# Side-chain replacements in a minibinder for a MarR family regulator

The target is a MarR family winged helix-turn-helix transcriptional regulator from Sphingomonadaceae.

Target sequence: MTDIPTEHLVEELLRSIGTLRRRLRAETNPDELTLSQISALIRLHKQGLATTADLARLEGVKPQSMGSTLGSLEKLGLVIRSADPNDARQMLYELTAEGIAAREQQRLLKRAWLGQAVSRLTEEEKDALGIALDVFNRIAKS

Starting binder: MSPEEEEREREREELEEALRAYRAAVEEARAAGADARGSGRERRSARRLRRLLRRFYRALKAELRAYGQPPLLEEAEALYRLI

Predicted complex (target, then binder):
Amino acid sequence: MTDIPTEHLVEELLRSIGTLRRRLRAETNPDELTLSQISALIRLHKQGLATTADLARLEGVKPQSMGSTLGSLEKLGLVIRSADPNDARQMLYELTAEGIAAREQQRLLKRAWLGQAVSRLTEEEKDALGIALDVFNRIAKS
Amino acid sequence: MSPEEEEREREREELEEALRAYRAAVEEARAAGADARGSGRERRSARRLRRLLRRFYRALKAELRAYGQPPLLEEAEALYRLI
């Protein structure tokens, strides 16, 4: 194995992560939901019930952008809104059963694709991947 | 419990959670279909939901087979037939 300069290794790592992320999205997003829509579904699944302002804050976007995303999801039947009993001027959002199903479908498709991809690896490749994952976890925690 | 046993239990719990989500969505789809007889918009919405549930079933079926969960697979198949 030739020595690889640190800068080149960093570039290839970022490229590989980006490529894998895009491929995962292609395999797990058959309805062509935007990244903003997927992120909002995931966040709402975790929160259960939330206002537009809460979701915007949690996702780091402007409330107007989150409102547009939630409106599009409502049109698709994936979220539903209701009046906030503690503040009549705010609306609370939650996932519909269809929204939860869409979120769970996305999660299962991710597992299925990754599982099949990993199952095709040799034992040496799985060992190398295990080592790489330890490195990634150390980097992420540093 | 060993690390391998803990991971298998977690995977089973995740598949059971996915099956519960599928069941709830099938139940909602059937309720919506019963109400949606007259509207073109409502019929298009029902068709979109059925497509989602078909894709969800394929993913769920593949995972349940991979993890050897015959009773859960039988339930998923029974739910799919209700659509």

All structures here are predicted, and every binding outcome is computed from their interfaces rather than measured.

## Round 1

Changing binder leucine 49 to tyrosine is predicted to be neutral. Both side chains lie against target Glu98, and tyrosine adds a hydrogen bond to its backbone. Binder Arg48 also bonds to the backbone of target Leu76, but these additions bring no clear benefit, and the starting design remains the running best.

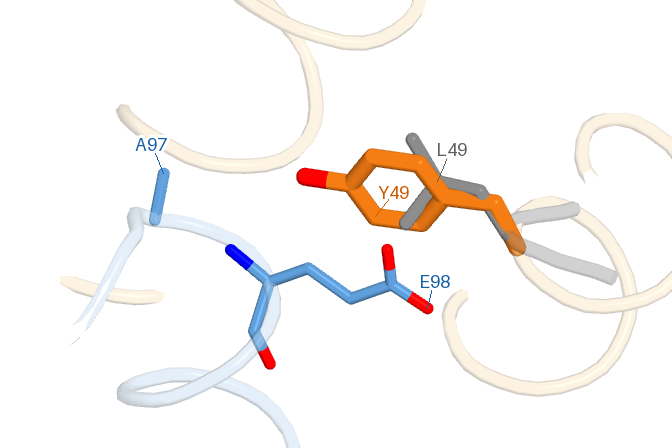
Leucine 49 to tyrosine beside target Ala97 and Glu98, with the old side chain gray, the new one orange and target residues blue. These views use one predicted model apiece and draw its polar contacts as dashes; the discussion ignores those that don't recur across predictions.

## Round 2

Replacing glutamate 14 with alanine and glutamate 28 with aspartate is predicted to impair binding. Binder Glu14 forms salt bridges with target Arg107 and Arg111, while Glu28 sits near the similarly charged target Glu98. The variant cannot be placed reliably and is dropped. Losing the salt bridges may contribute, but the two replacements are not separated.

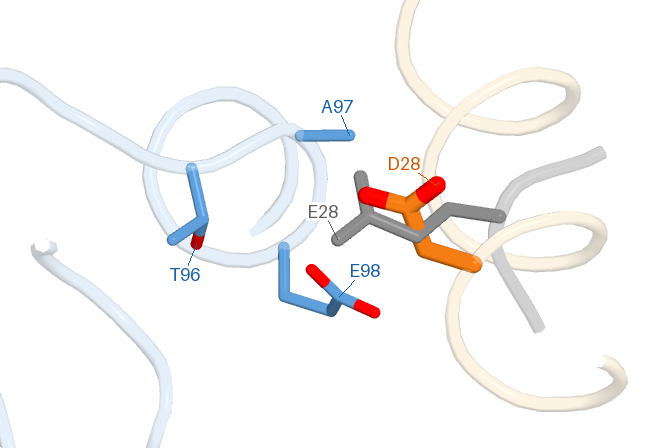
Glutamate 28 to aspartate near target Thr96, Ala97 and Glu98.

## Round 3

Arginine 55 to alanine gives a predicted loss. In the binder's second helix, Arg55 rests on target Pro30 and pairs with Asp31, both in a loop. Alanine has neither the reach nor the charge for this, which probably explains why the binding mode becomes uncertain. Arginine stays.

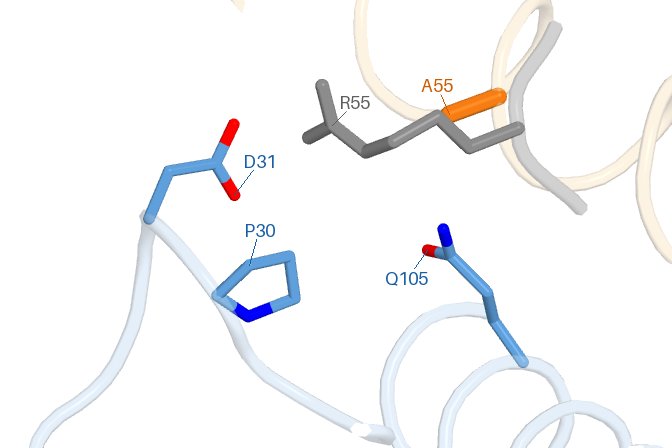
Arginine 55 to alanine, with target Pro30, Asp31 and Gln105.

## Round 4

Glutamate 13 to arginine with alanine 59 to valine yields a predicted gain. Neither residue at binder position 13 makes a stable target contact. Ala59 touches target Leu109, whereas valine reaches Leu108 too, plausibly filling this hydrophobic patch better. Binder Arg48 gains a salt bridge with target Glu98, and binder Glu14 a backbone hydrogen bond with target Arg107. The credit cannot be divided, and both replacements enter the running best.

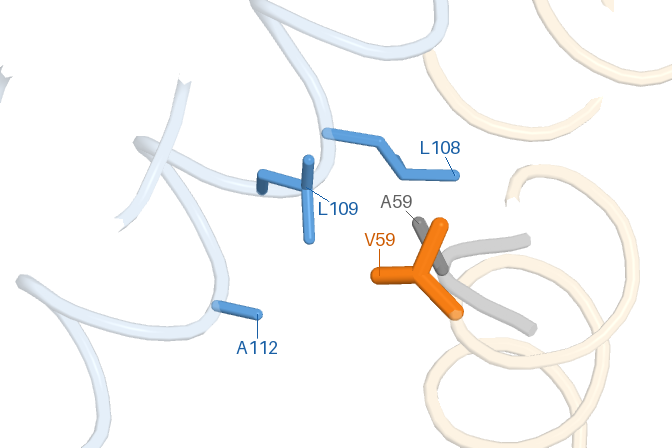
Alanine 59 to valine, with target Leu108, Leu109 and Ala112.

## Round 5

Together, alanine 21 to tyrosine and alanine 24 to leucine are expected to hurt badly. On the binder's first helix, Ala21 lies against target Glu104 and Ala24 grazes target Ala97. No dependable complex emerges with the larger residues, suggesting too little room at one or both sites. Both alanines stay.

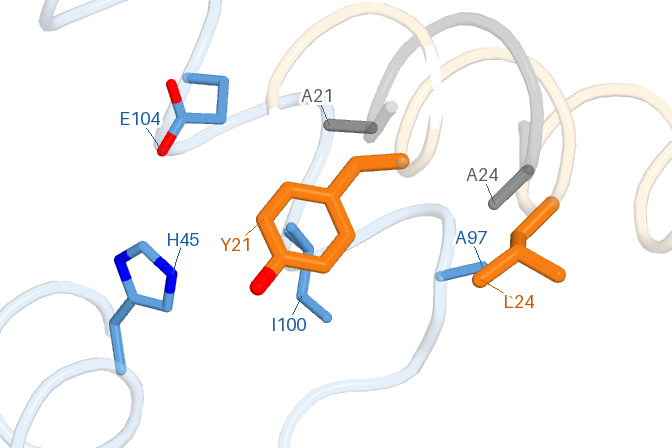
Alanine 21 to tyrosine and alanine 24 to leucine, with target His45, Ala97, Ile100 and Glu104.

## Round 6

Leucine 64 to alanine is predicted to be strongly deleterious. Binder Leu64 has no persistent contact with the target, yet without it the binder's placement is unresolved. Interface contacts do not explain this; the leucine may support the binder's own fold, and it is kept.

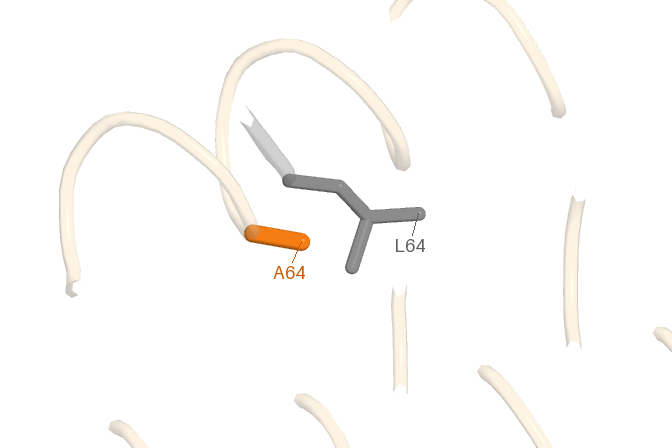
Leucine 64 to alanine, with no target residue near enough to show.

## Round 7

A large predicted loss follows alanine 21 to histidine combined with leucine 60 to lysine. Binder Ala21 fits against target Glu104, and Leu60 against target Leu108. The variant has no reliable binding mode and is discarded. Histidine may crowd the first site, lysine may bring charge into a hydrophobic contact at the second, or both.

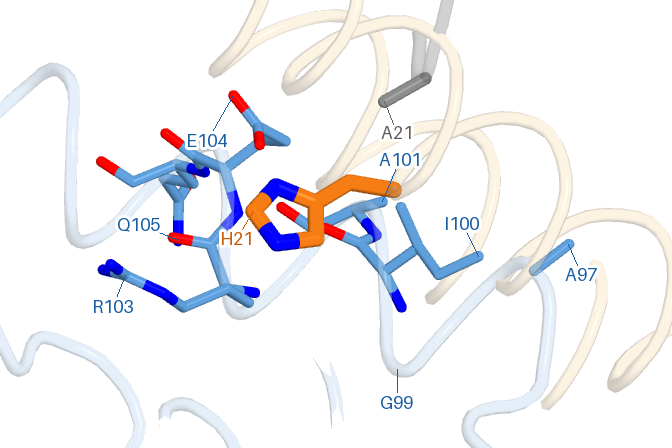
Alanine 21 to histidine, overlaid on the earlier design's pose, near target Ile100, Ala101 and Glu104.

## Round 8

Arginine 48 to valine is predicted to impair binding severely. The salt bridge from binder Arg48 to target Glu98 disappears, and valine only brushes target Leu76. Binder Ala25, Glu28 and Ala29 now meet that glutamate, while binder Glu14, Leu60 and Glu63 lose contacts with target Arg107, Leu108 and Ala112, respectively. The long, charged arginine seems to help seat the whole binder, and it remains.

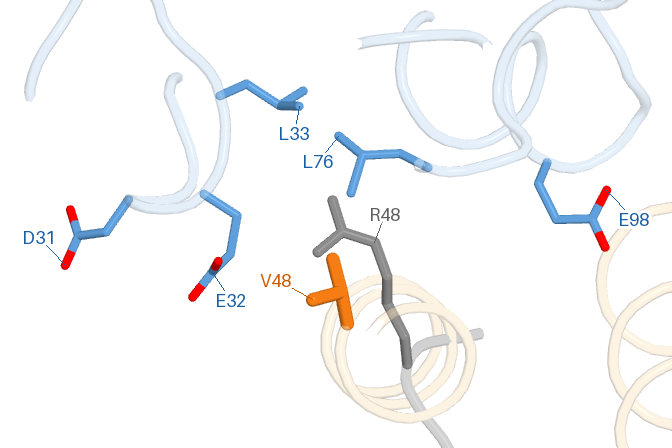
Arginine 48 to valine, with target Asp31, Leu76 and Glu98.

## Round 9

Glutamate 28 to glutamine is expected to hurt. Either binder residue rests on target Ala97. Binder Tyr67 gains a hydrogen bond to target Arg111, while binder Glu14 loses its backbone bond with target Arg107. These contacts do not clearly explain the loss, but removing the charge near target Glu98 brings no predicted benefit. The running best is unchanged.

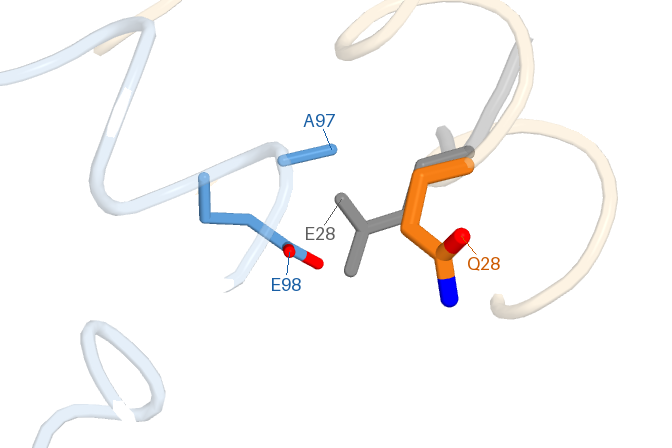
Glutamate 28 to glutamine beside target Ala97 and Glu98.

## Round 10

Glutamate 17 to glutamine with leucine 49 to tyrosine is predicted to improve binding. Binder Glu17 faces a like charge in target Glu104, whereas neutral glutamine packs against that residue and hydrogen-bonds to it. Tyr49 again adds a bond to the backbone of target Glu98, and binder Glu11, Leu15 and Tyr67 gain contacts with target Arg111.

Since tyrosine alone is predicted to be neutral in round 1, relief of repulsion at position 17 is the likelier cause, although the backgrounds differ. Both replacements are carried forward.

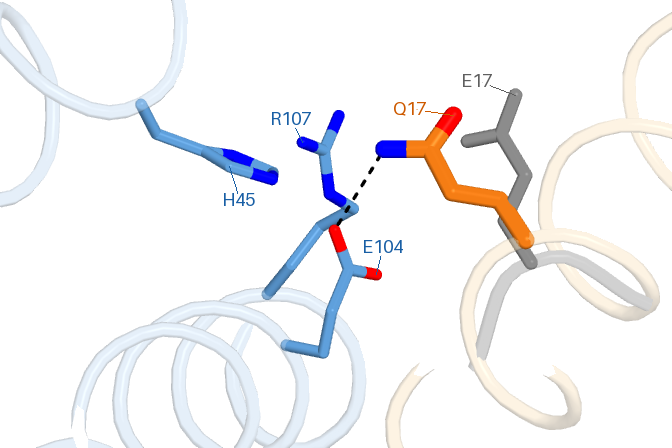
Glutamate 17 to glutamine, with target His45, Glu104 and Arg107.

## Round 11

Glutamate 28 to aspartate is predicted to be beneficial. Binder Asp28 keeps the contact with target Ala97 but lacks glutamate's hydrogen bond to the backbone of target Glu98, so the contacts do not account for the gain. A shorter side chain may simply fit better. Aspartate joins the running best. Its different showing in round 2 could reflect the accompanying Ala14 or the earlier background.

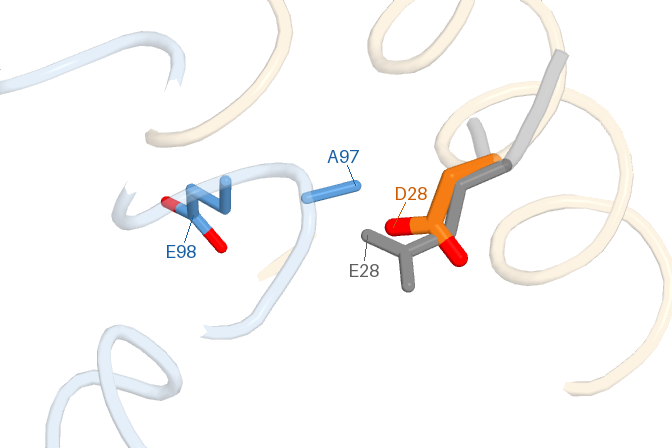
Glutamate 28 to aspartate beside target Ala97 and Glu98.

## Round 12

Changing valine 59 to methionine produces a large predicted loss. Binder Val59 nestles against target Leu108 and Leu109, while the methionine variant finds no convincing position on the target. Both residues are hydrophobic, so methionine's length is the probable difficulty. Valine is retained.

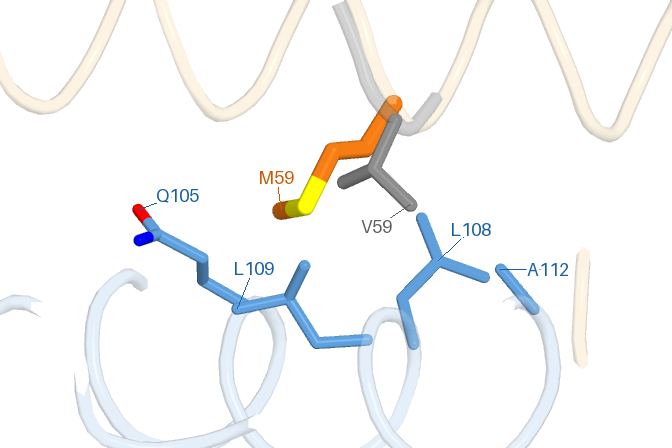
Valine 59 to methionine, with target Gln105, Leu108, Leu109 and Ala112.

## Round 13

Glutamate 14 to serine with phenylalanine 56 to leucine leaves predicted binding about the same. Binder position 14 trades a salt bridge with target Arg111 for hydrogen bonds with Arg107, one involving backbone. Binder Leu56 still touches target Ala101 and Gln105, but loses phenylalanine's contacts with Glu104 and Leu108 and its backbone hydrogen bond with Gln105. The effects may be small or may cancel, and neither replacement is adopted.

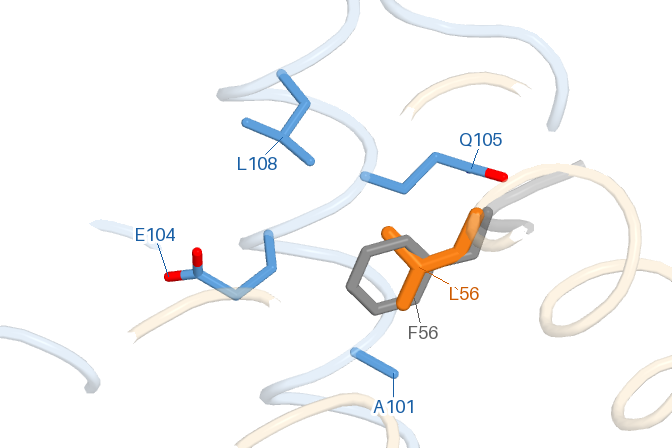
Phenylalanine 56 to leucine, with target Ala101, Glu104, Gln105 and Leu108.

## Round 14

Alanine 36 to serine with phenylalanine 56 to leucine is predicted to be neutral. Binder position 36 lies in a loop and has no lasting target contact in either form. Leu56 again retains only target Ala101 and Gln105. Two similar results with different partners suggest that the aromatic ring is dispensable. The running best stands.

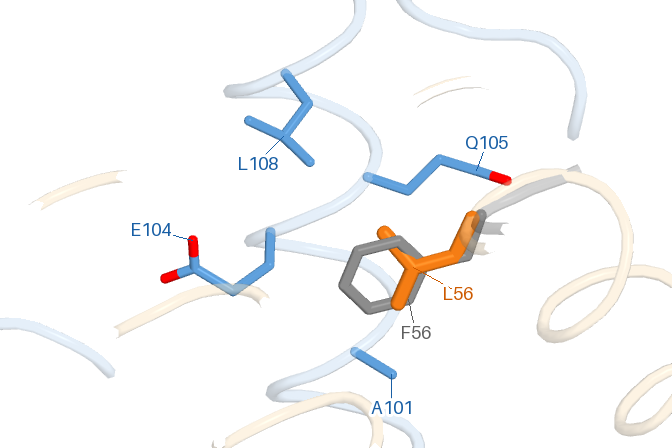
Phenylalanine 56 to leucine among target Ala101, Glu104, Gln105 and Leu108.

## Round 15

Leucine 60 to glutamine and glutamate 63 to aspartate are together predicted to be highly deleterious. Binder Leu60 contacts target Leu108, while Glu63 pairs with target Arg111 and lies against Ala112. The binder now adopts another pose, in which neither new residue holds a target contact. Added polarity at 60, reduced reach at 63, or both could be responsible, and the variant is set aside.

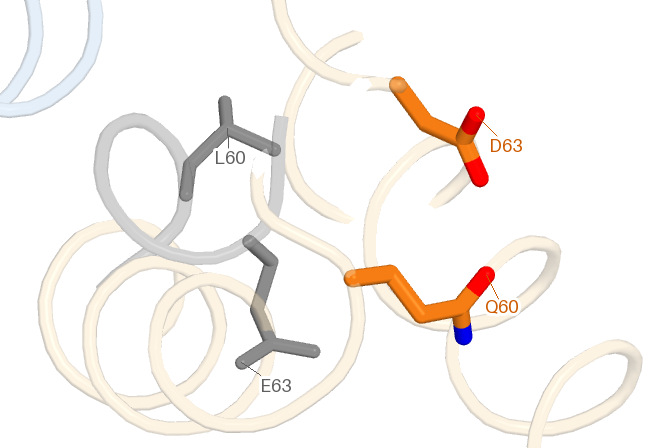
Leucine 60 to glutamine and glutamate 63 to aspartate, with the old binder overlaid on the new pose and no target residue near enough to show.

## Round 16

Leucine 52 to lysine with glutamate 63 to aspartate is expected to hurt substantially. Binder Leu52 covers target Ala101, Ala102 and Gln105; lysine instead touches Asp31 and forms a salt bridge with Glu98. Binder Asp63 loses the salt bridge to target Arg111 and only skims it, Leu108 and Ala112. Binder Phe56 and Leu60 also lose hold of target Leu108. The new charge pair apparently cannot offset these losses, and neither replacement is kept.

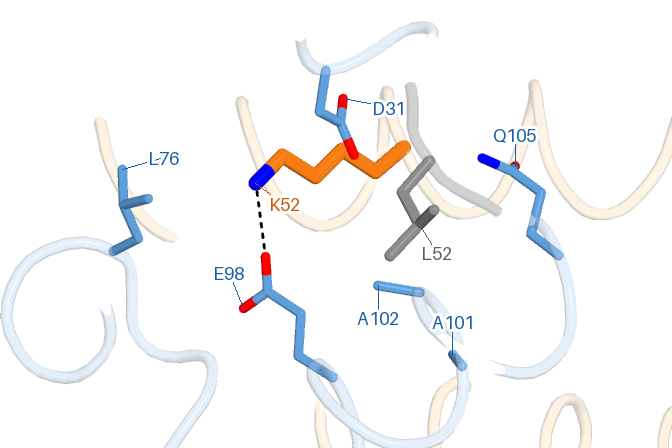
Leucine 52 to lysine, with target Asp31, Glu98, Ala101, Ala102 and Gln105.

## The final design

The design from round 11 is the best overall, with a confidently modelled interface and a large predicted gain over the start. It carries Arg13, Gln17, Asp28, Tyr49 and Val59.

Final binder: MSPEEEERERERRELEQALRAYRAAVEDARAAGADARGSGRERRSARRYRRLLRRFYRVLKAELRAYGQPPLLEEAEALYRLI

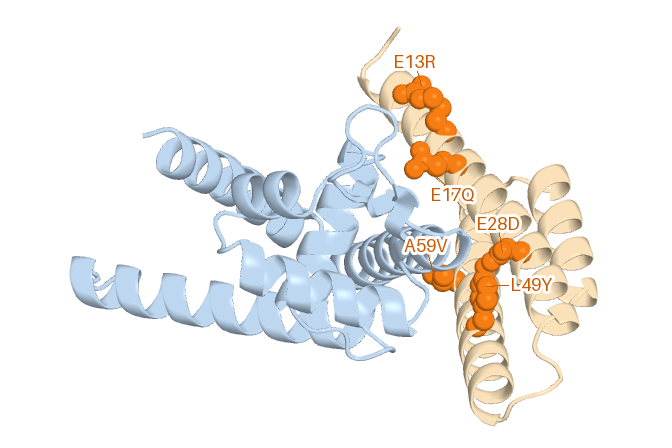
The final complex, with the target pale blue, the binder pale orange and side chains that differ from the start as orange spheres.

## What the predictions favor

The predictions favor a hydrophobic strip on the binder's second helix, facing the target helix from Ala101 to Leu109. It comprises leucine at 52, phenylalanine or leucine at 56, compact valine at 59 and leucine at 60. Long charged residues flank it: binder Arg48 near target Leu76 and Glu98, binder Arg55 at target Asp31, and binder Glu63 at target Arg111. Binder Leu64 appears to matter without touching the target.

On the first helix, the models favor neutral, hydrogen-bonding glutamine at 17 opposite target Glu104, small residues at 21 and 24, and aspartate at 28 beside target Ala97. Position 14 appears to accept glutamate or serine near the target's arginines.

They disfavor methionine at 59 and short side chains at 48, 55 or 64. Bulk at 21 or 24, polar or charged residues at 52 or 60, and aspartate at 63 also look best avoided, though that evidence comes only from paired replacements.